# Fitting a nanobody to a NIPSNAP domain

How can one binder satisfy acidic side chains, arginines and water-avoiding hydrocarbon within a single site? That is the problem posed by the helices and strands of this NIPSNAP domain-containing protein from the Terrabacteria group. Every structure and outcome described here is computed rather than measured.

Target sequence: MIYRMRIYTAVPENLPAFHEFFRDWLLPVQLRHGARLVGRWETEDGRVVAVWEYDSREAYEQVEAAVRADPDARRAQEHRAGLPPLFTSREEVFMQARPGN

Starting nanobody: EVQLVESGGGVVQPGGSLRLSCAASGFTFSDYFMSWVRQAPGKGPEWVSWISKSLGITFYADSVKGRFTISRDNSKNTLYLQMNSLRPEDTALYYCARDASFDDGEPYDYSSQGTLVTVSS

The two are predicted to dock like this:
């Protein structure tokens, strides 16, 4: 198991649009191709954090490949282009499972 | 500074071949998915092909399957597109892109300026 954390410094006035875009346009395509969402949170200081779970780094790359080939991924990207700015920065951290988690 | 510099464009007759290269610097190339994108005159951008970081997984738009081959050499920080059996409808500005993961809907976080490919008699 590996875990992939995404951290966004959100644009505060656009948080509802960010959450709606994720829920309606991003998550369904990823779940369909085997991505697993551990959770998604807002921090007290205005960041959005998501943690994804994959069987391995190779499994993650295979999920991304399958998502990329899905026409709904392109449709989501086209929809995103019409939205206001949702975040000012994004980060990615890969994490290993540890015993006792 | 992130840089993506492509080369290999030009004018070619139908049925001909070209090989595009994209040299990357200013970031760890092997940490990123990469894509080729093209923009034909009067049209919006069209995704052409995508390659995984190190697993050799590739995908192609239906319009180029069987004719185009994407590859990368992580030791040389270079992305390639081999274009065979070129058709007039392949005429476009071709650029390489550092591909963002899907999970935030922004497809590319950096793109090259592009190289023109013209397929004409």
């Amino acid at each position: 198991m590996i875990y992939r954390m995404r951290i966004y410094t959100a644009v505060p006035e656009n948080l509802p649009a960010f959450h709606e875009f994720f829920r309606d346009w991003l998550l369904p395509v990823q779940l369909r191709h085997g991505a697993r969402l551990v959770g998604r949170w807002e921090t007290e200081d205005g960041r959005v954090v998501a943690v994804w779970e994959y069987d391995s780094r190779e499994a993650y790359e295979q999920v991304e490949a399958a998502v990329r080939a899905d026409p709904d991924a392109r449709r989501a990207q086209e929809h995103r282009a019409g939205l206001p700015p949702l975040f000012t920065s994004r980060e990615e951290v890969f994490m290993q499972a540890r015993p006792g988690n | 500074e992130v840089q993506l510099v492509e080369s290999g464009g030009g004018v070619v007759q139908p049925g001909g071949s070209l090989r595009l290269s994209c040299a990357a610097s200013g970031f760890t190339f092997s940490d990123y998915f990469m894509s080729w994108v093209r923009q034909a005159p009067g049209k919006g951008p069209e995704w052409v092909s995508w390659i995984s970081k190190s697993l050799g997984i590739t995908f192609y738009a239906d319009s180029v399957k069987g004719r185009f081959t994407i590859s990368r050499d992580n030791s040389k920080n270079t992305l390639y597109l081999q274009m065979n059996s070129l058709r007039p409808e392949d005429t476009a500005l071709y650029y390489c892109a550092r591909d963002a993961s899907f999970d935030d809907g922004e497809p590319y976080d950096y793109s090259s300026q592009g190289t023109l490919v013209t397929v004409s008699s």

Numbering is sequential along each chain, not by an antibody scheme. Substitutions are always in the nanobody, and each round is built on and compared with the current lead, initially the starting design.

## Round 1

What do S52N, K53S and D99E do?

Prediction: Predicted affinity decreases, so the starting design stays. Serine loses the packing and backbone hydrogen bond that K53 makes with target E61. E99 preserves the salt bridge to target R68, but binder F102 loses its backbone hydrogen bond to target E64.

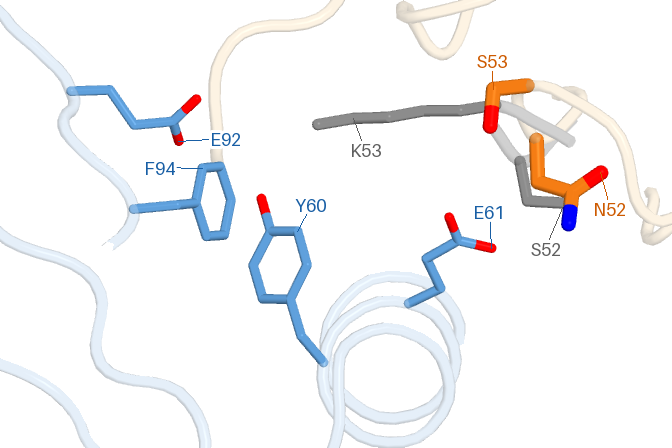
K53S and S52N near target Y60, E61 and E92, with old side chains gray, new ones orange and target residues blue. Only one of the repeated predictions is pictured each time, with dashes for its possible hydrogen bonds; only those that persist from model to model count as bonds in the text.

## Round 2

How do F33L, F102V and G105A fare?

Prediction: They lower predicted affinity and are dropped. F102 fills a largely hydrophobic pocket of target L26, V29, Q30, V67, A73 and A76; of these, valine reaches only V67. L33 loses target Y60 and E61. New packing by A105 apparently cannot replace two rings.

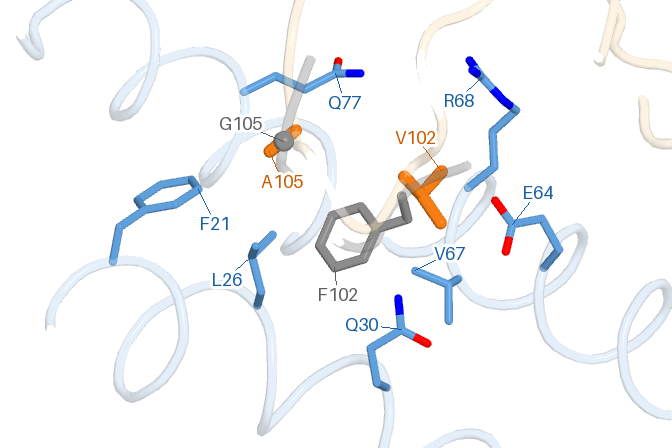
F102V and G105A near target F21, L26 and V67.

## Round 3

What follows from D99A, S101N and D104Y?

Prediction: Predicted affinity increases greatly, making this the current lead. The nanobody shifts, and Y104 enters the hydrophobic pocket, hydrogen-bonding to target Q30, while F102 largely withdraws. Burying tyrosine may outweigh the lost salt bridges to target R6, R68 and R90, though its contribution is not isolated.

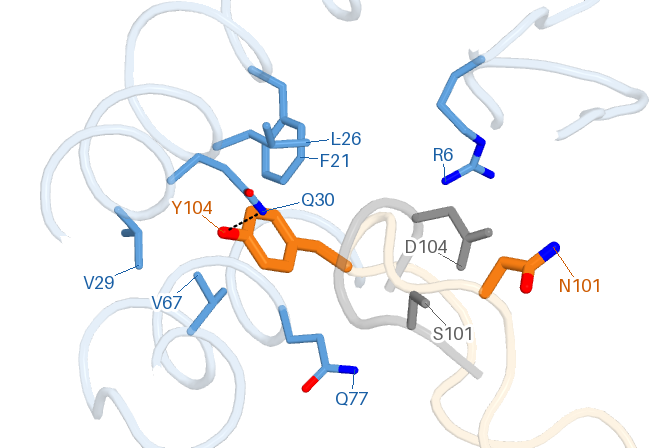
D104Y and S101N near target R6, L26 and Q30, with the old binder laid onto the new pose.

## Round 4

What about F33W, F102P and Y104D?

Prediction: A large decrease in predicted affinity rules them out. D104 pairs with target R6 and R90, and W33 hydrogen-bonds to target E64. However, neither 102 nor 104 now offers the pocket an aromatic ring, a plausible cause.

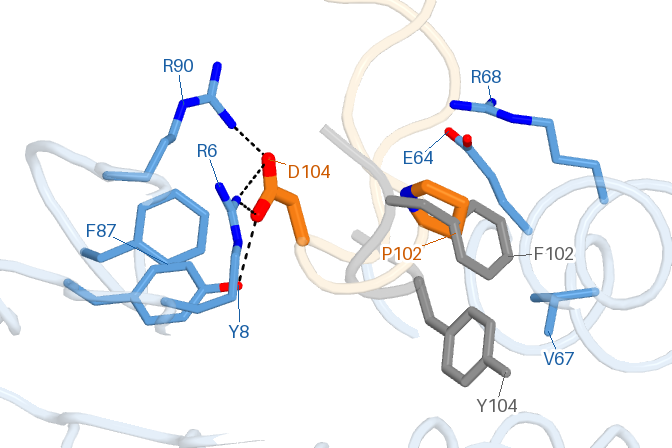
Y104D and F102P near target R6, V67 and R90, with the old binder laid onto the new pose.

## Round 5

What happens with F33Q, K53D and L55N?

Prediction: Predicted affinity falls steeply, and the lead stands. No reliable pose emerges. In the lead, all three positions touch target E61, so removing hydrophobic packing and placing aspartate by this acidic helix is probably unfavorable.

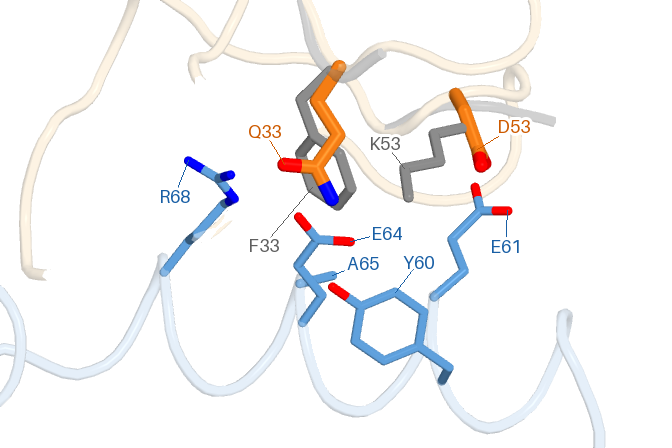
F33Q and K53D near target E61 and E64, with the variant laid onto the earlier pose.

## Round 6

Where do L55A, Y104L and E106L take the design?

Prediction: Modelled affinity decreases sharply, and none is kept. The variant's placement is uncertain. Alanine may be too short to match L55 against target E58, E61 and Q62, and L104 lacks tyrosine's hydroxyl for target Q30.

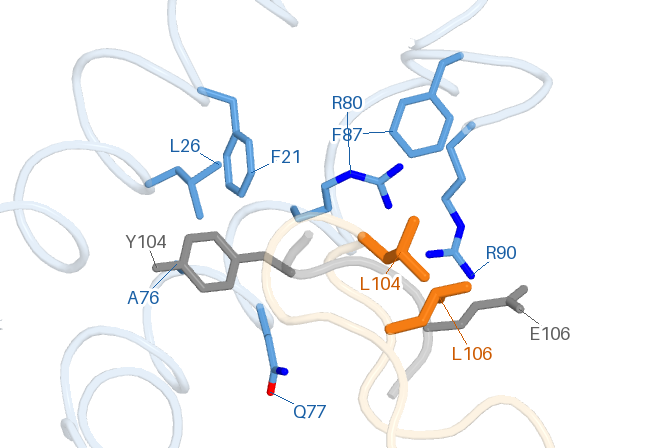
Y104L and E106L near target F21, L26 and F87.

## Round 7

What comes of A99T, D103F and G105S?

Prediction: The lead stays, as predicted affinity drops greatly. Without a dependable pose, the cause is unclear. Phenylalanine cannot reproduce D103's salt bridge to target R90, and serine might disturb G105's backbone hydrogen bond to target Q77.

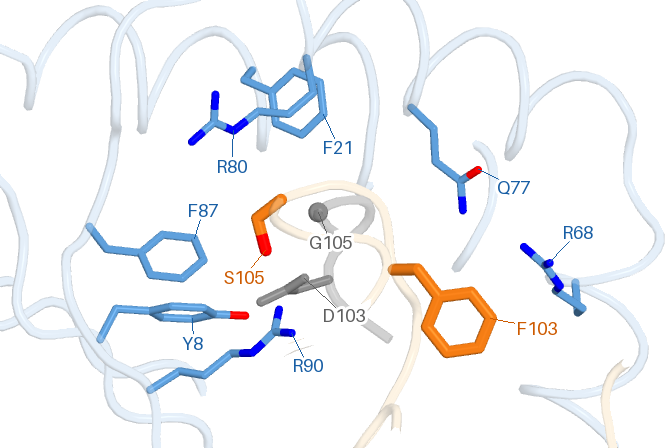
D103F and G105S near target Y8, Q77 and R90.

## Round 8

How about F33L, F102T and D103L?

Prediction: Expected affinity is far lower, and the set is discarded. The new contacts cannot be assigned with confidence. The substitutions remove two rings that lie against the target helix around E64 and V67, plus the charge paired with target R90.

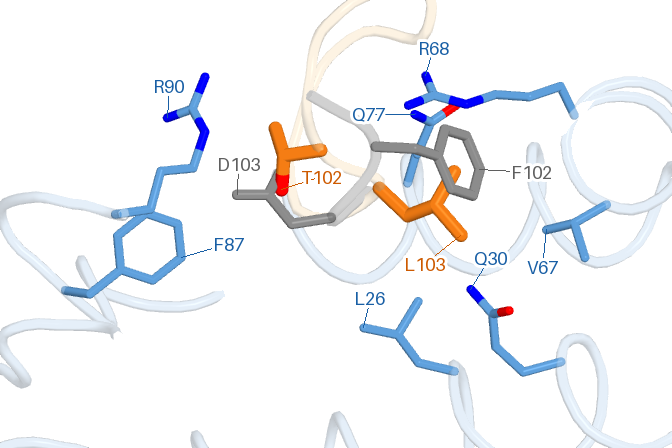
D103L and F102T near target V67, R68 and R90.

## Round 9

What is the effect of S54Y, F102D and G105D?

Prediction: Predicted affinity decreases, leaving the lead in place. In a shifted pose, D102 pairs with target R6 and R90, but D103 loses its own bridge to R90. Hydrogen bonds from 104 and 105 to target Q30 and Q77 also disappear, perhaps outweighing the gains.

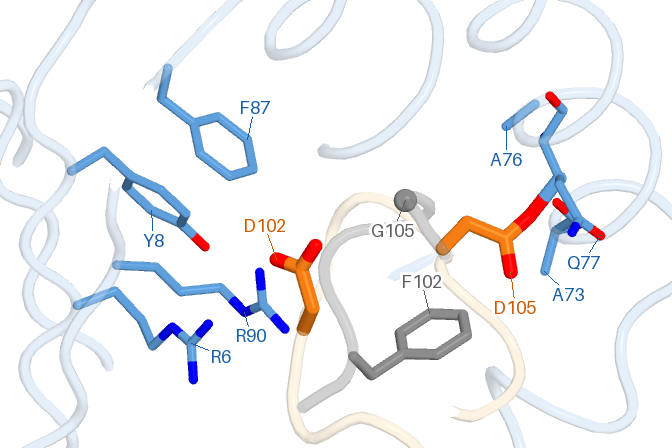
F102D and G105D near target R6, Q77 and R90.

## Round 10

What if L55H, Y104K and G105F are combined?

Prediction: Computed affinity decreases greatly, so the lead holds. The variant has no trustworthy pose. Lysine's charge would be costly to bury in tyrosine's pocket, and phenylalanine may crowd the loop near target Q77.

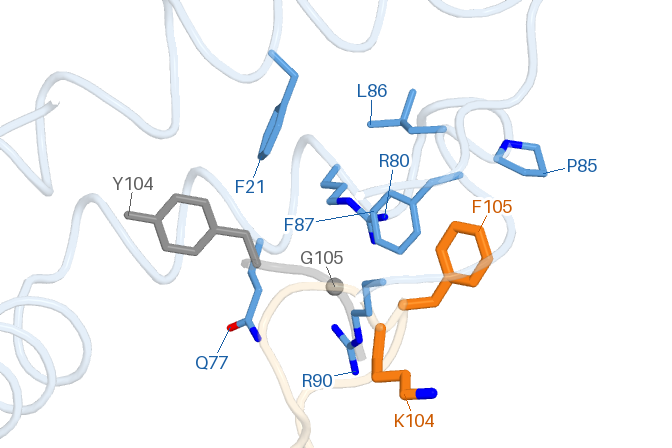
Y104K and G105F near target F21, Q77 and F87, with the variant laid onto the earlier pose.

## Round 11

What do A99D, Y104D and E106M bring?

Prediction: Predicted affinity increases, and this becomes the current lead. The pose moves: position 104 leaves the pocket, its aspartate bridging target R6 and R90 and hydrogen-bonding to target Y8. M106 rests against target F87, whereas E106 had no consistent partner. Unlike in round 4, F102 remains available for the pocket, which may explain the difference.

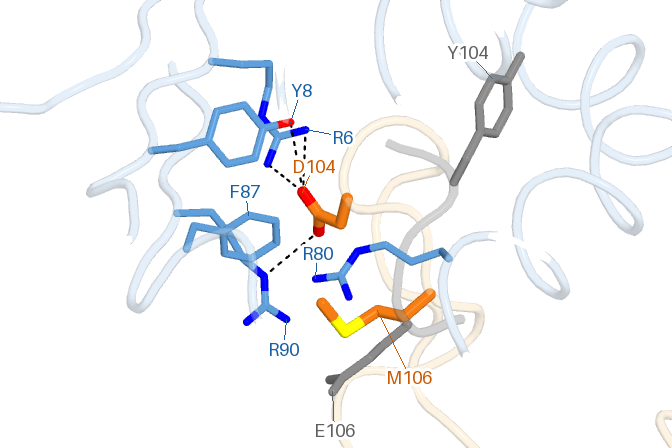
Y104D and E106M near target R6, F87 and R90, with the old binder laid onto the new pose.

## Round 12

How does the design respond to W50P, S54H and N101P?

Prediction: Modelled affinity rises, and all three join the current lead. P50 gives up tryptophan's packing against target A65 and R68, which binder F33 now contacts. H54 keeps a backbone hydrogen bond to target E61, and P101 still touches target R6. The contacts offer no clear explanation, though proline may steady the loop.

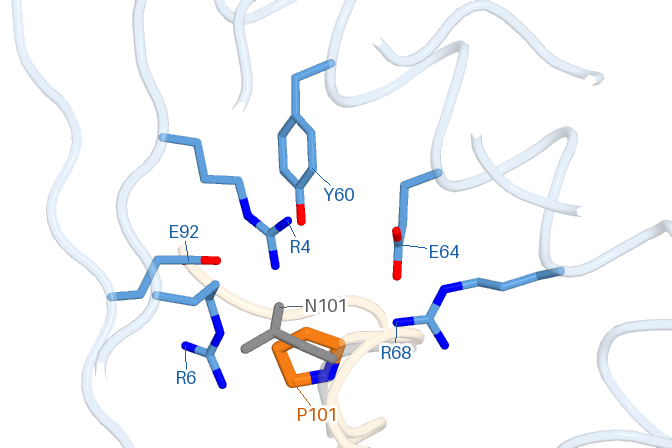
N101P near target R4, R6 and E64.

## Round 13

What results from F33K, L55K and P107Y?

Prediction: They cause a large decrease in predicted affinity and are set aside. K33 pairs with target E61 but loses the ring's packing and approaches the positive target R68. K55 makes no lasting contact, while Y107 retains target Q77. Opposite charge alone seems insufficient for this acidic helix.

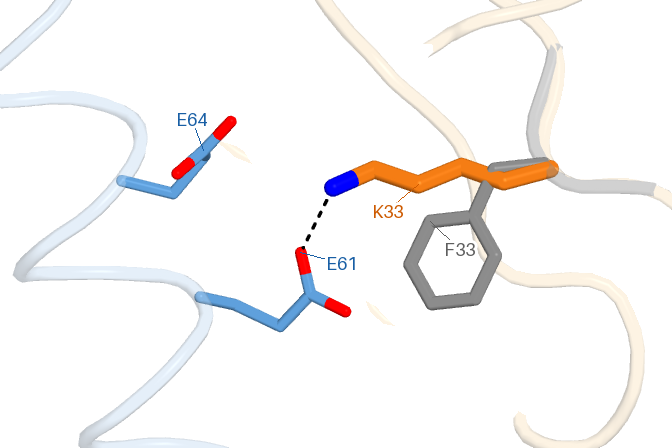
F33K near target E61 and E64, with the old binder laid onto the new pose.

## Round 14

What happens with K53P, H54R and M106E?

Prediction: Predicted affinity is about unchanged, and the lead is retained. E106 exchanges packing against target F87 for salt bridges to target R80 and R90. P53 loses a backbone hydrogen bond to target E61, and R54 nears the like-charged target R57. Gains and losses may cancel.

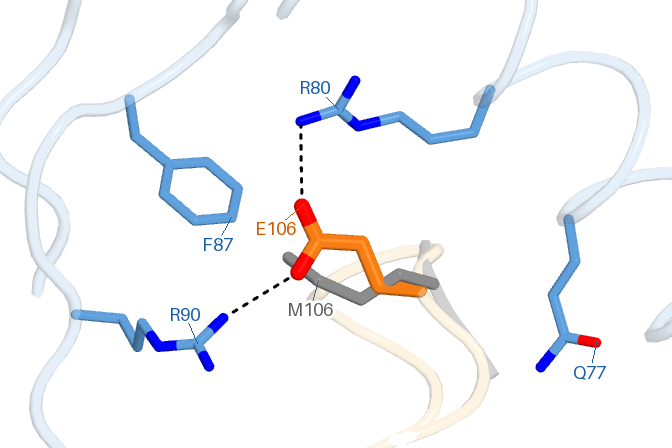
M106E near target R80, F87 and R90.

## Round 15

How do F33L, L55F and G105A perform?

Prediction: Expected affinity falls sharply, so none carries forward. L33 loses target E61 and R68, while F55 trades target Q62 for R57. A105 adds packing against target F21 and R80, apparently too little to offset a disturbed fit along the acidic helix.

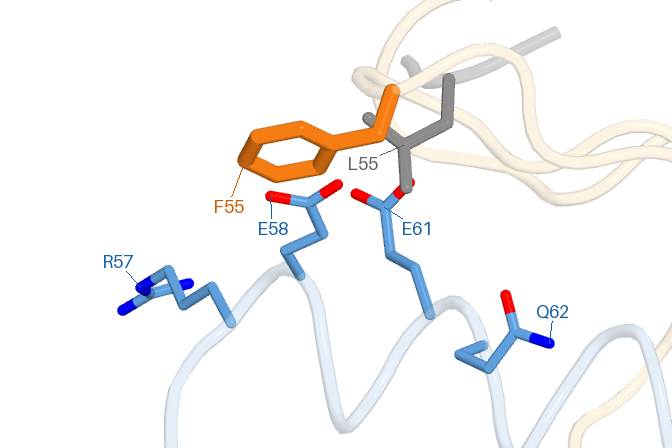
L55F near target R57, E58, E61 and Q62.

## Round 16

What about F33Q, P101T and D103Q?

Prediction: The lead remains, with predicted affinity far lower in the variant. All three new residues form hydrogen bonds, but Q103 loses the salt bridges to target R4 and R6, and Q33 no longer lies against target E61 and R68. Neutral polar groups seem poor replacements here.

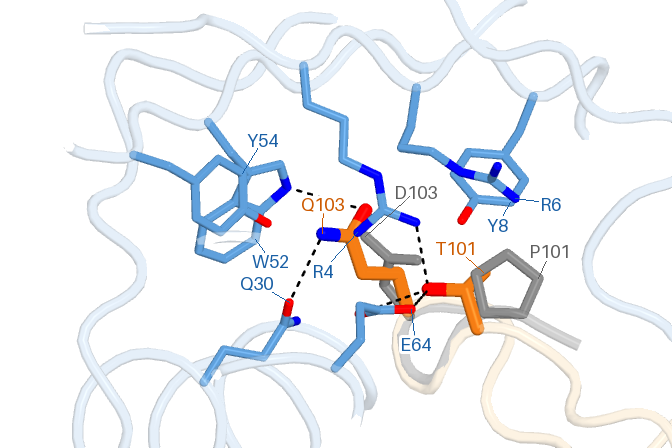
D103Q and P101T near target R4, R6, Q30 and W52.

## Round 17

What do F102R, G105P and P107L change?

Prediction: Predicted affinity decreases greatly, and the variant is dropped. R102 abandons most of the pocket and brings positive charge close to target R68. P105 gains packing against target F21, R80, L86 and F87, and L107 keeps target Q77, apparently without compensating.

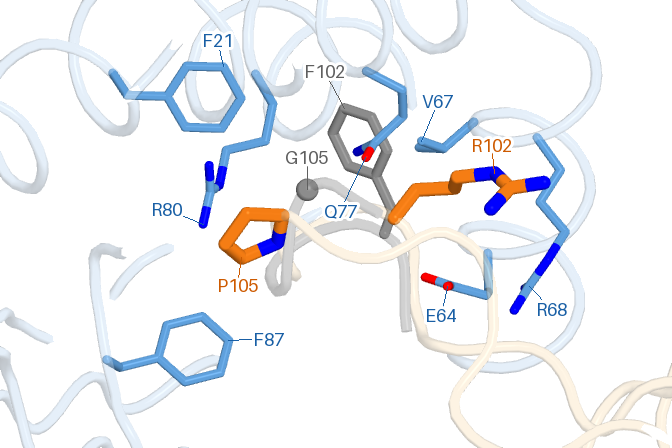
F102R and G105P near target F21, V67 and R68.

## Round 18

What follows from A100G, P101G and M106E?

Prediction: A decrease in computed affinity leaves the lead as it is. G100's backbone hydrogen bond moves from target R68 to R6, and G101 only grazes the target. E106 pairs with target R80, but adjacent glycines may make the loop too flexible.

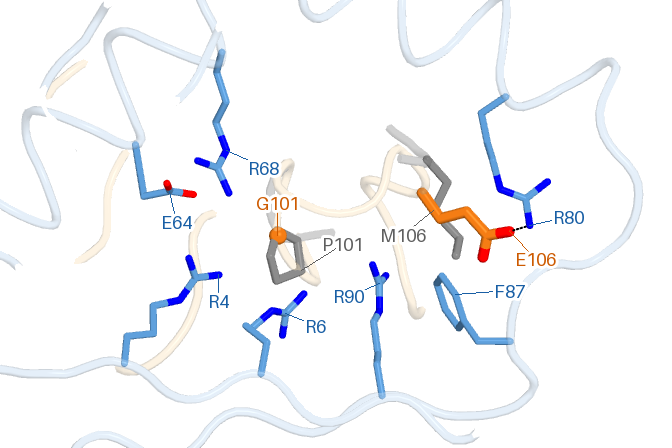
M106E and P101G near target R6, R80 and F87.

## Round 19

How do K53S, A100T and P107L fare?

Prediction: Predicted affinity holds roughly level, and the lead stays. Positions 53 and 100 keep their backbone hydrogen bonds to target E61 and R68, and L107 still meets target Q77. These contacts seem to depend little on the side chain.

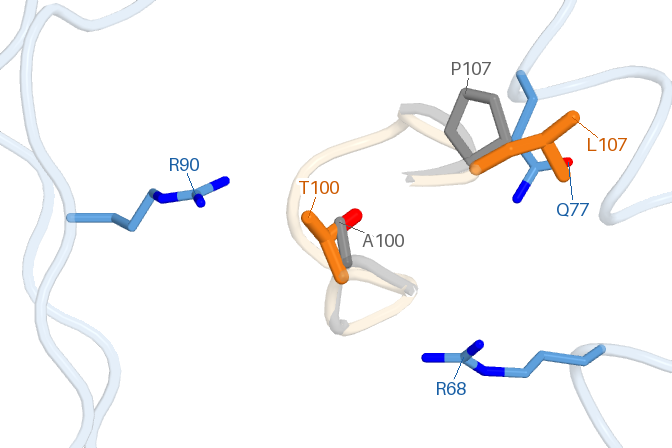
A100T and P107L near target R68, Q77 and R90.

## Which design comes out on top?

The round 12 design is best overall, with far higher predicted affinity than the start and a confidently modelled interface. It carries W50P, S54H, S101P and E106M.

Final sequence: EVQLVESGGGVVQPGGSLRLSCAASGFTFSDYFMSWVRQAPGKGPEWVSPISKHLGITFYADSVKGRFTISRDNSKNTLYLQMNSLRPEDTALYYCARDAPFDDGMPYDYSSQGTLVTVSS

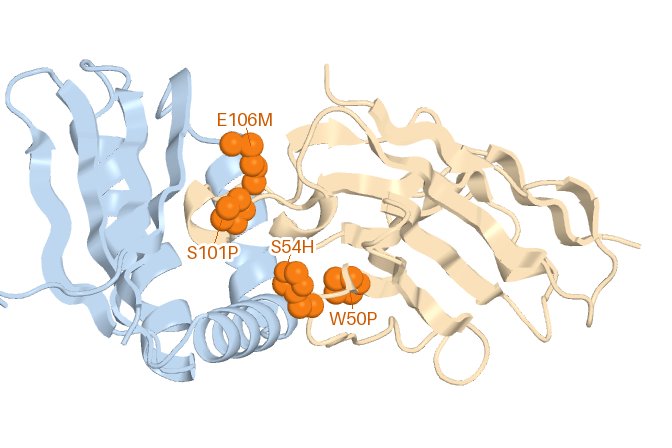
The whole final complex, with the target pale blue, the binder pale orange and side chains that differ from the start as orange spheres.

## What does this target want from a binder?

Because substitutions come in groups, each preference is an inference. The predictions favor an aromatic ring in the target pocket around L26 and V67, supplied by F102 or, in another pose, Y104. Along the target helix from E58 to A69, they favor hydrophobic packing by binder F33, L55, I57 and F59, with backbone hydrogen bonds from 53–55 to target E61.

They also favor aspartates at binder 103 and 104, facing target R4, R6 and R90, and glycine at 105. Positions 53, 54, 106 and 107 appear more tolerant. The changes they disfavor are leaving the pocket without a ring, replacing F33 or L55, neutralizing D103, and placing positive charge beside target R68.